# Side-chain changes in a nanobody against a Silvimonas DUF2185 protein

The target was a DUF2185 domain-containing protein from Silvimonas, possibly a single domain of it.

Target sequence: MASSENQNNEQLDAKYSAHCIVSNRVLKDGARVGFLYREAADRDDDSGWCITAGDESQDYMDDVTNVSYVTLSAVLKCDSTIMNLLDSEVGAEYVRVGSSALFVRA

Starting nanobody, numbered sequentially along the chain: QVQLQESGGGLVQAGGSLRLSCAASGNIETIGSMGWYRQAPGKEREFVAGIRLGAFEKYADSVKGRFTISRDNAKNTVYLQMNSLKPEDTAVYYCAVTARTPGQPGEWRRYWGQGTQVTVSS

A model of the two together, with the target as the first chain:
């Protein structure tokens, strides 16, 4: 049991090791991802993903202390419903459908 | 709907400066990202500079140290201050904004300006 969970986490960390910018509403405060979009990466460790709860105020989103630069695997541990979206091309944009596990392209 | 209006392009000698502006208007609830891309004749559109989530500024390597991006949130306007311009900076510069507009559900989209020409003569 513990060995299988460790292997799964190691596989997740290895596959999703690139970084993203994520709202601390998602990473720290338990909100589900509501909007995510992929921009061009400008360094080796950056996936280009920007990940938000989707309801943040402008002032919140403009404050560097309210966001984090972490691995995609760290975000997936908070909200795994975005996993199948992360292989999408640069320029992809997704909005969660209500409170469901589904996303639509914006 | 959101509209982007770019301004500030023109002709300048090498070593000179220009300041581009891009004002976003319309029914905007939240801006996620604002930035600049450019396309020279016969080349692909390339990223220049952007303000990302958390107000993180991001620059292409070719412009670091010469260009400065900034934003005025009260006016929903992003600026690109371009110093020490080189002939290689000659391109059409496009503003891009990712923004949420009201709706059921709210709508996130990326919007593009029509472009403004920057020409740097040697």
């Amino acid at each position: 049991m513990a060995s299988s969970e460790n292997q799964n986490n190691e596989q997740l960390d290895a596959k999703y090791s690139a970084h993203c910018i994520v709202s601390n509403r998602v990473l720290k405060d338990g909100a589900r991802v509501g909007f995510l979009y992929r921009e061009a990466a400008d360094r080796d460790d950056d996936s280009g993903w920007c990940i938000t709860a989707g309801d943040e105020s402008q002032d919140y989103m403009d404050d560097v202390t309210n966001v984090s630069y972490v691995t995609l695997s760290a975000v997936l541990k908070c909200d795994s419903t975005i996993m199948n979206l992360l292989d999408s091309e640069v320029g992809a944009e997704y909005v969660r459908v209500g409170s469901s596990a589904l996303f639509v392209r914006a | 709907q959101v509209q982007l209006q770019e301004s500030g392009g023109g002709l300048v000698q090498a070593g000179g400066s220009l300041r581009l502006s891009c004002a976003a208007s319309g029914n905007i609830e939240t801006i996620g990202s604002m930035g600049w891309y450019r396309q020279a004749p016969g080349k692909e559109r390339e990223f220049v500079a952007g303000i990302r989530l958390g107000a993180f500024e991001k620059y292409a390597d070719s412009v670091k140290g010469r260009f400065t991006i900034s934003r005025d949130n009260a006016k929903n306007t992003v600026y690109l201050q371009m110093n020490s311009l080189k002939p290689e900076d000659t391109a059409v510069y496009y503003c891009a904004v990712t923004a949420r507009t009201p709706g059921q559900p709210g709508e996130w989209r990326r919007y593009w300006g029509q472009g403004t020409q920057v020409t740097v003569s040697s």

Every structure and effect reported here came from computational prediction, and none was measured.

## The loops around target residues 54 to 62

Step 1. Variant A55M+R100E behaved as a poorer predicted binder than the starting template. In CDR2, Ala55 had grazed target Met61 and Asp62, and in CDR3, Arg100 had hydrogen-bonded to the backbone of target Gly54. The variant had no reliable pose. Glutamate may have been repelled by target Asp55 and Glu56, but methionine's bulk could equally have been responsible.

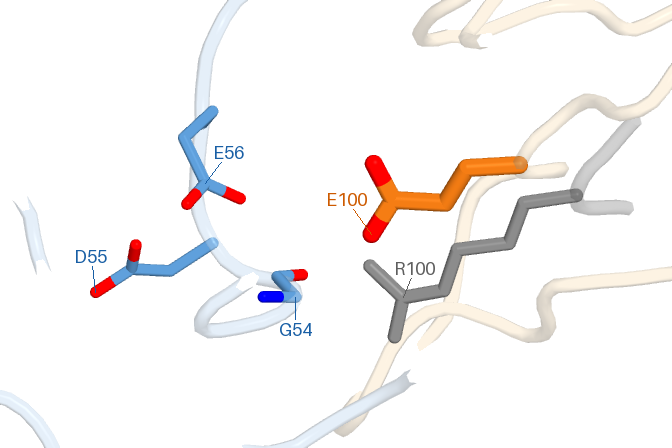
R100E beside target Gly54, Asp55 and Glu56, with the old side chain gray, the new one orange and the target's residues blue. Dashes in these pictures mark polar contacts in a single prediction; the text counts only contacts that most of the models share.

Step 2. For R100N, the predicted result was parity with the template. The shorter asparagine only brushed target Gly54, giving up the hydrogen bond, while binder Arg110 gained a salt bridge to target Glu39, perhaps in compensation. The template stayed.

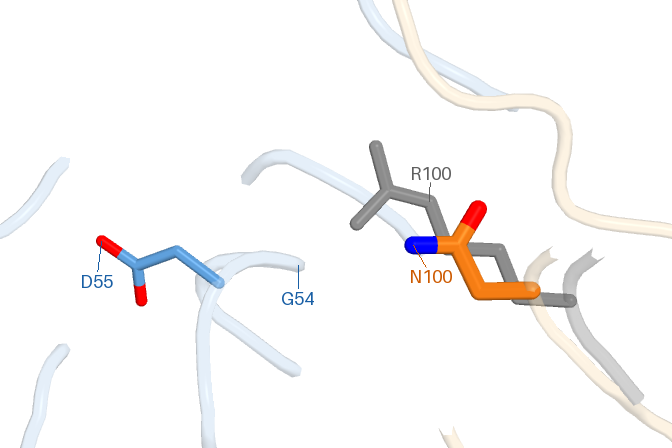
R100N with target Gly54 and Asp55.

Step 3. With T30Q+A55P, predicted recognition of the target deteriorated. Thr30 in CDR1 had lain lightly against target Glu56, Gln58 and Met61, and Ala55 against target Met61 and Asp62. No dependable pose emerged. Glutamine adds length and proline restricts the backbone, but their effects could not be separated.

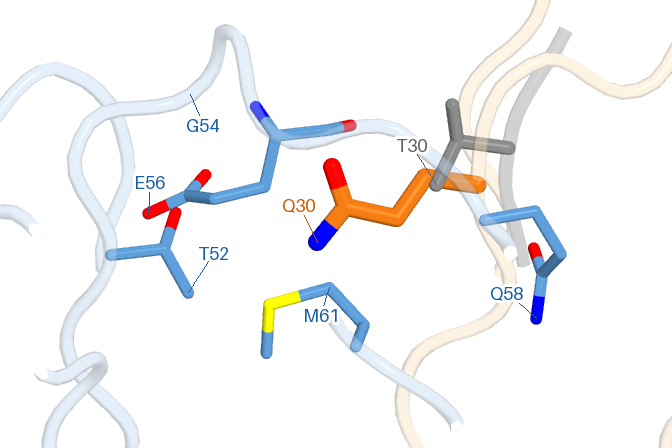
T30Q with target Thr52, Gly54, Glu56, Gln58 and Met61.

## The flanks of the interface and the CDR2 tip

Step 4. Variant K58T+G106L behaved as a greatly improved binder in the prediction and became the template. In CDR2, Lys58 had formed a salt bridge with target Asp46, bonded to the backbone of target Ala40 and rested on target Asp42. The compact threonine packed against target Ala41 and Asp42 instead. In CDR3, leucine reached target Ala106, where glycine had held no steady contact.

Binder Arg52 gained packing on target Gly48 and Cys50, and the backbone of binder Tyr59 bonded to target Asp42. Binder Gly54 lost its backbone bond to target Met61, and binder Phe56 left target Val64. CDR2 appeared to have resettled, though neither change could be credited alone.

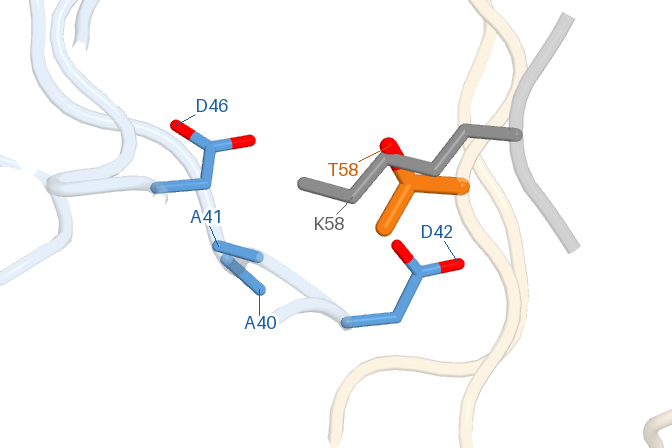
K58T with target Ala40, Ala41, Asp42 and Asp46.

Step 5. For L53I+W108T, modelled binding showed a large loss relative to the template. Leu53 in CDR2 had nestled among target Ile21, Cys50, Thr52 and Met61. Trp108 in CDR3 had covered target Phe35 and Gly54 and bonded to the latter's backbone. The variant could not be placed with confidence. Isoleucine branches closer to the backbone and threonine lacks the broad ring, so either could have spoiled a hydrophobic fit.

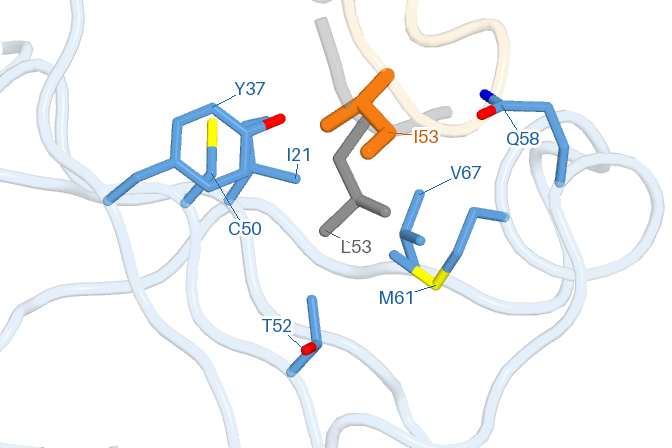
L53I amid target Ile21, Tyr37, Cys50, Thr52, Gln58, Met61 and Val67.

Step 6. With T30G, predicted recognition deteriorated sharply. In this template, Thr30 had hydrogen-bonded to the backbone of target Glu56 and packed against target Gln58 and Met61. Glycine kept only a faint touch on target Gln58, and binder Thr58 slipped off target Ala41. Threonine's hydroxyl and methyl groups probably both helped to seat CDR1, which glycine may also have loosened.

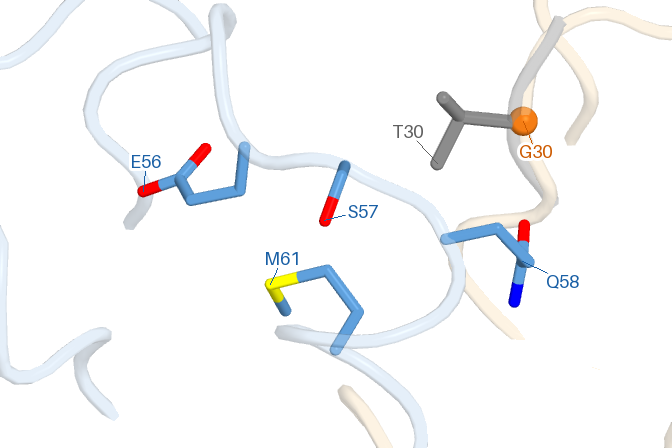
T30G with target Glu56, Ser57, Gln58 and Met61.

Step 7. Variant I31V+L106I behaved as a compromised binder in the model. Valine in CDR1 preserved the backbone bond from position 31 to target Gln58. Leu106 had packed on target Ala106, whereas isoleucine only skimmed target Val95. Binder Gly54 and Phe56 regained target Met61 and Val64, respectively, and binder Trp108 reached target Val95, so the contacts did not clearly explain the decline.

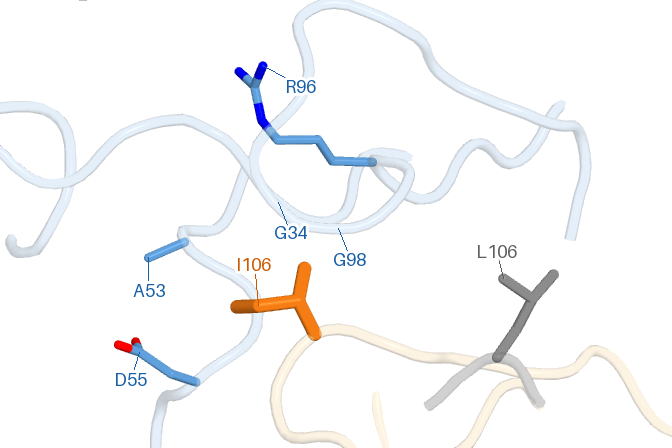
L106I near target Gly34, Ala53, Asp55, Arg96 and Gly98, with the old binder laid onto the new pose.

## The target surface around Phe35 and Gly54

Step 8. For R100F, the predicted result was a large loss. Arg100 had by now been bonding to the backbones of target Gly54 and Glu56 while lying against target Asp55. Phenylalanine merely packed on target Gly54. A ring with no polar group probably suited this acidic, backbone-lined edge poorly.

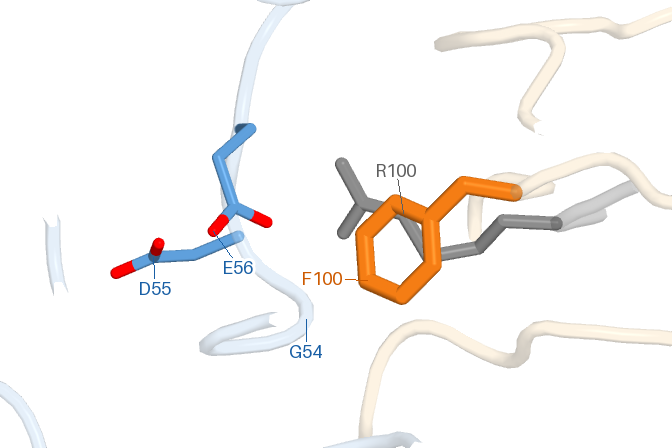
R100F with target Gly54, Asp55 and Glu56.

Step 9. With F56I+W108Y, recognition was predicted to worsen. Phe56 in CDR2 had rested on target Ile21, while isoleucine met target Val64 instead. Tyrosine kept tryptophan's packing on target Phe35 and Gly54 but lost its backbone hydrogen bond. Binder Gly54 regained its bond to target Met61, and binder Arg52 left target Gly48. Either altered ring position might have accounted for the loss.

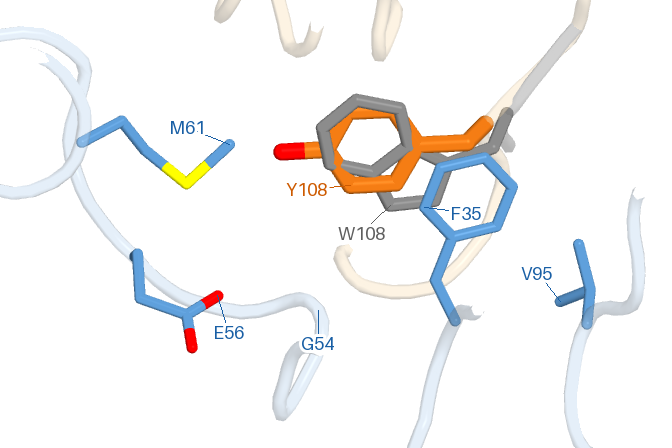
W108Y with target Phe35, Gly54, Glu56, Met61 and Val95.

Step 10. Variant T98I behaved as an improved predicted binder and was carried forward. Thr98 in CDR3 had packed only on target Phe35, whereas isoleucine also reached target Tyr37 and Glu93. Replacing a hydroxyl with more hydrocarbon, while keeping the branched shape, plausibly gave a better match to the two aromatic rings.

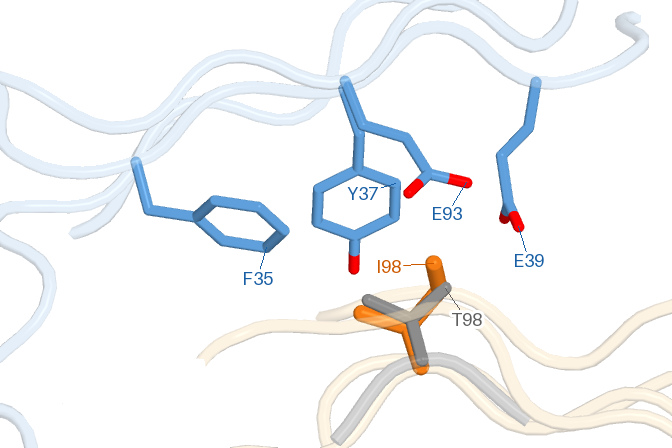
T98I with target Phe35, Tyr37, Glu39 and Glu93.

## Backbone contacts of CDR1 and CDR2

Step 11. For Y59S, computed binding was level with the template, which was retained. Position 59 in CDR2 bonded to target Asp42 through its backbone, and serine did so just as tyrosine had, suggesting that the ring mattered little here. Binder Thr30 picked up target Ser57, while binder Thr58 and Asn73 lost target Ala41 and Asp62, respectively.

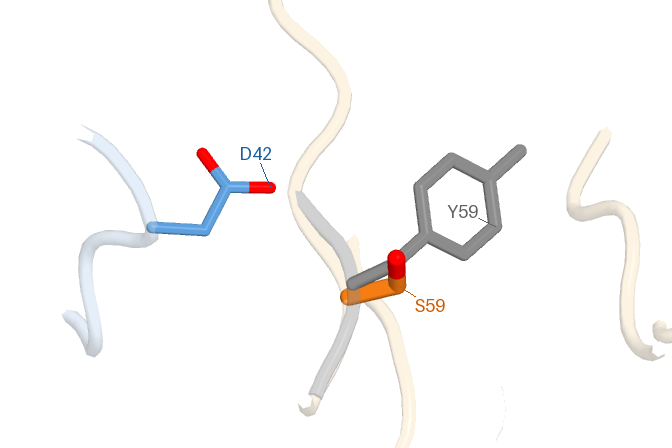
Y59S with target Asp42.

Step 12. With G32A+A55G, predicted recognition improved, and the variant became the template. Gly32 in CDR1 had scarcely met target Tyr37, but alanine packed against it and made a backbone hydrogen bond to it. Ala55 had brushed target Val64, and glycine made no lasting contact.

Binder Leu53 gained packing on target Val22 and a backbone bond to target Tyr37, and binder Gly54 bonded to target Met61 again. Binder Ser33 lost its bond to target Tyr37, and binder Arg52 and Phe56 lost packing on target Gly48 and Tyr69, respectively. The added methyl may have filled a gap while glycine eased the CDR2 turn, but neither was tested alone.

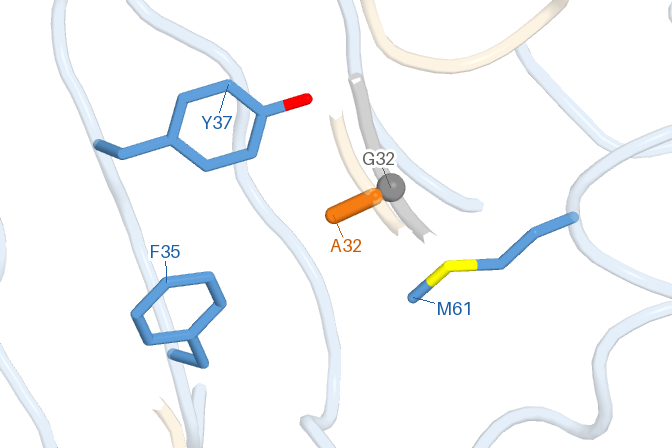
G32A with target Phe35, Tyr37 and Met61.

## The rim of the interface

Step 13. Variant R100Y behaved as a binder equivalent to the template in the prediction and was not adopted. Tyrosine gave up arginine's bonds to the backbones of target Gly54 and Glu56 and hardly touched the former. Among other shifts, binder Leu106 moved from target Gly54 to Val95 and Ala106, binder Phe56 reached target Val64, and binder Thr30 lost its bond to target Glu56. Arginine's bonds were thus dispensable in some settings. Tyrosine's hydroxyl, or the newer template, might explain why it fared better than phenylalanine.

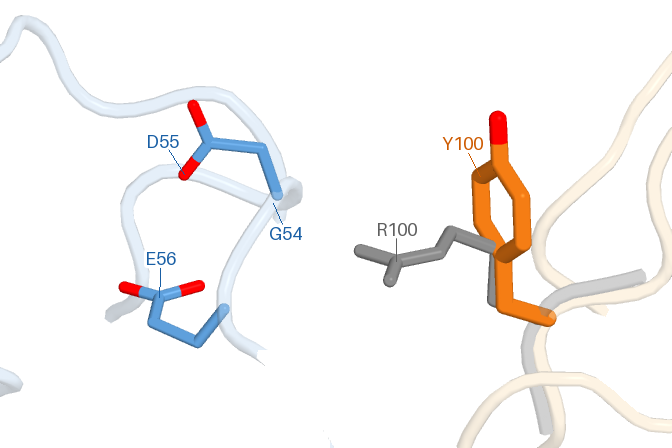
R100Y with target Gly54, Asp55 and Glu56.

Step 14. For T58N+L106Y, the modelled result was parity, and the template stood. Asparagine traded threonine's packing on target Ala41 and Asp42 for a bond to the backbone of target Ala40. Tyrosine spread over target Gly34, Asp55 and Val95, where leucine had rested on target Gly54. Both sites may have been tolerant, or the effects may have cancelled.

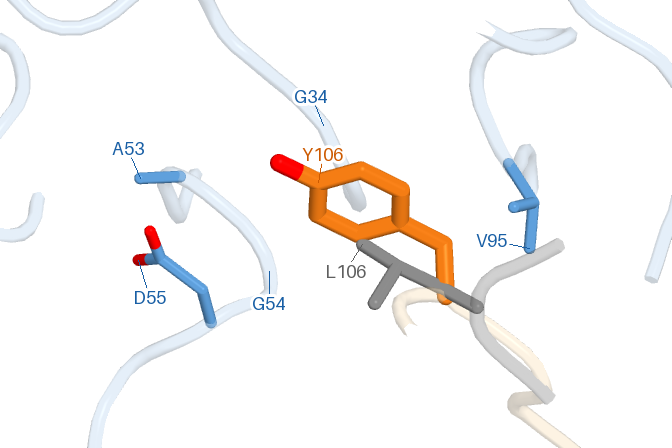
L106Y with target Gly34, Ala53, Gly54, Asp55 and Val95.

Step 15. With I98V+R110G, predicted recognition fell steeply. Ile98 had packed on target Phe35 and Tyr37, and Arg110 in CDR3 had formed salt bridges with target Glu39 and Glu93. No trustworthy pose remained. Removing the charge between two glutamates seemed the more drastic change, although the shorter valine could also have contributed.

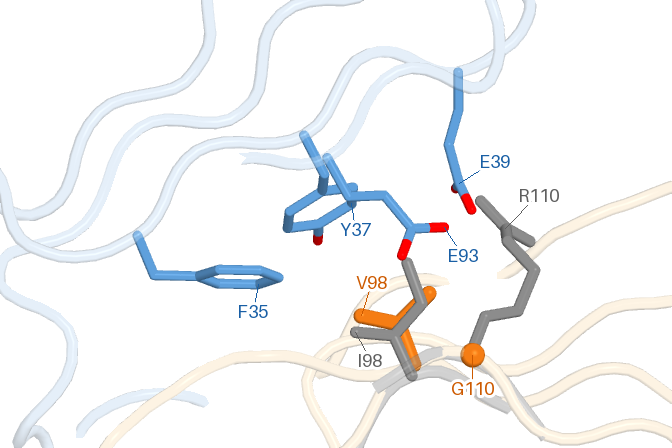
I98V+R110G laid onto the template's pose, with target Phe35, Tyr37, Glu39 and Glu93.

Step 16. Variant G54A behaved as an equivalent predicted binder and was not kept. Alanine at this CDR2 position preserved the backbone bond to target Met61 and added packing on target Val64 and Val67. Neighbouring binder Leu53, however, lost target Val22 and its bond to target Tyr37, which may have offset the methyl's contribution.

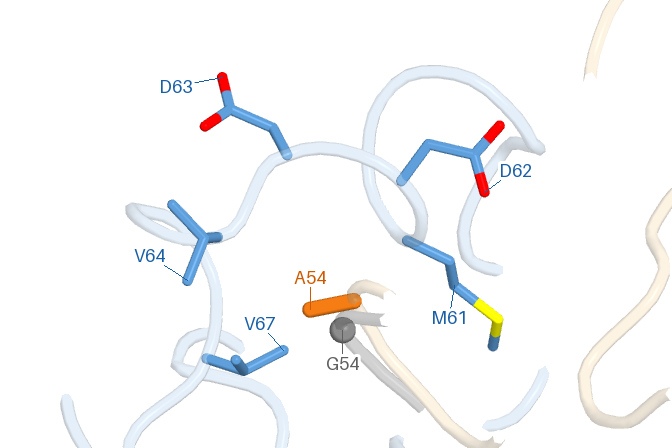
G54A with target Met61, Asp62, Asp63, Val64 and Val67.

Step 17. For T30W+R100P, computed binding showed a large loss. Tryptophan kept the bond to the backbone of target Glu56 and extended threonine's packing to target Thr52, Glu56 and Ser57. Proline held none of arginine's contacts with target Gly54, Asp55 and Glu56. Binder Leu53 lost target Val22 and its bond to target Tyr37, though it now packed on that ring, and binder Arg52 shifted from target Glu39 to Gly48. Proline may have distorted CDR3, or tryptophan may have nudged the loops out of place.

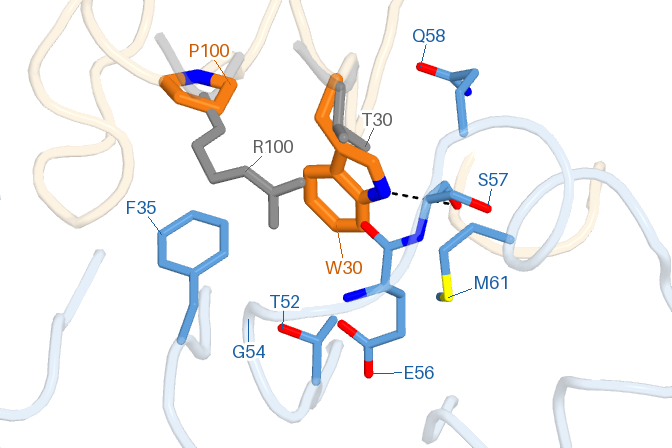
T30W+R100P with target Phe35, Thr52, Gly54, Glu56, Ser57, Gln58 and Met61.

## The whole interface

The best design was the template from step 12, carrying G32A+A55G+K58T+T98I+G106L. It had a confidently modelled interface and was predicted to bind far better than the starting nanobody.

Final sequence: QVQLQESGGGLVQAGGSLRLSCAASGNIETIASMGWYRQAPGKEREFVAGIRLGGFETYADSVKGRFTISRDNAKNTVYLQMNSLKPEDTAVYYCAVIARTPGQPLEWRRYWGQGTQVTVSS

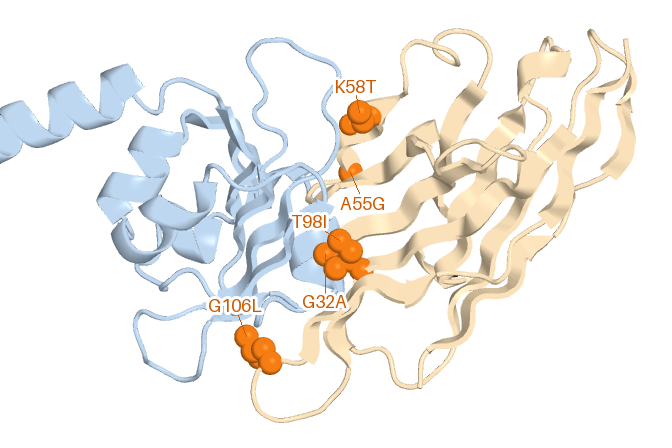
The final complex, with the target pale blue, the binder pale orange and side chains that differ from the start as orange spheres.

The predictions favored a hydrophobic centre. Binder Ile98, Ala32 and Trp108 covered the target's Phe35 and Tyr37 patch, and binder Leu53 sat among target Ile21, Val22, Cys50, Thr52, Met61 and Val67, with binder Phe56 alongside. Of the adopted changes, only T98I was isolated as a gain.

Around that centre, the models paired positive charges with the target's acids: binder Arg110 with target Glu39 and Glu93, binder Arg52 with target Asp46, and framework Lys64 and Arg71 with target Asp42 and Asp62, respectively. They favored threonine at binder position 30, small residues at 54 and 55, a compact polar residue at 58, and leucine or tyrosine at 106. Position 59 accepted serine, and position 100 accepted side chains capable of hydrogen bonding, namely arginine, asparagine or tyrosine, in the templates tried.

The clearest changes to avoid were glycine at binder position 30 and phenylalanine at 100. On the weaker evidence of paired changes, the predictions also argued against altering binder Leu53, Phe56, Trp108 or Arg110, enlarging position 30 or 55, or placing glutamate or proline at 100.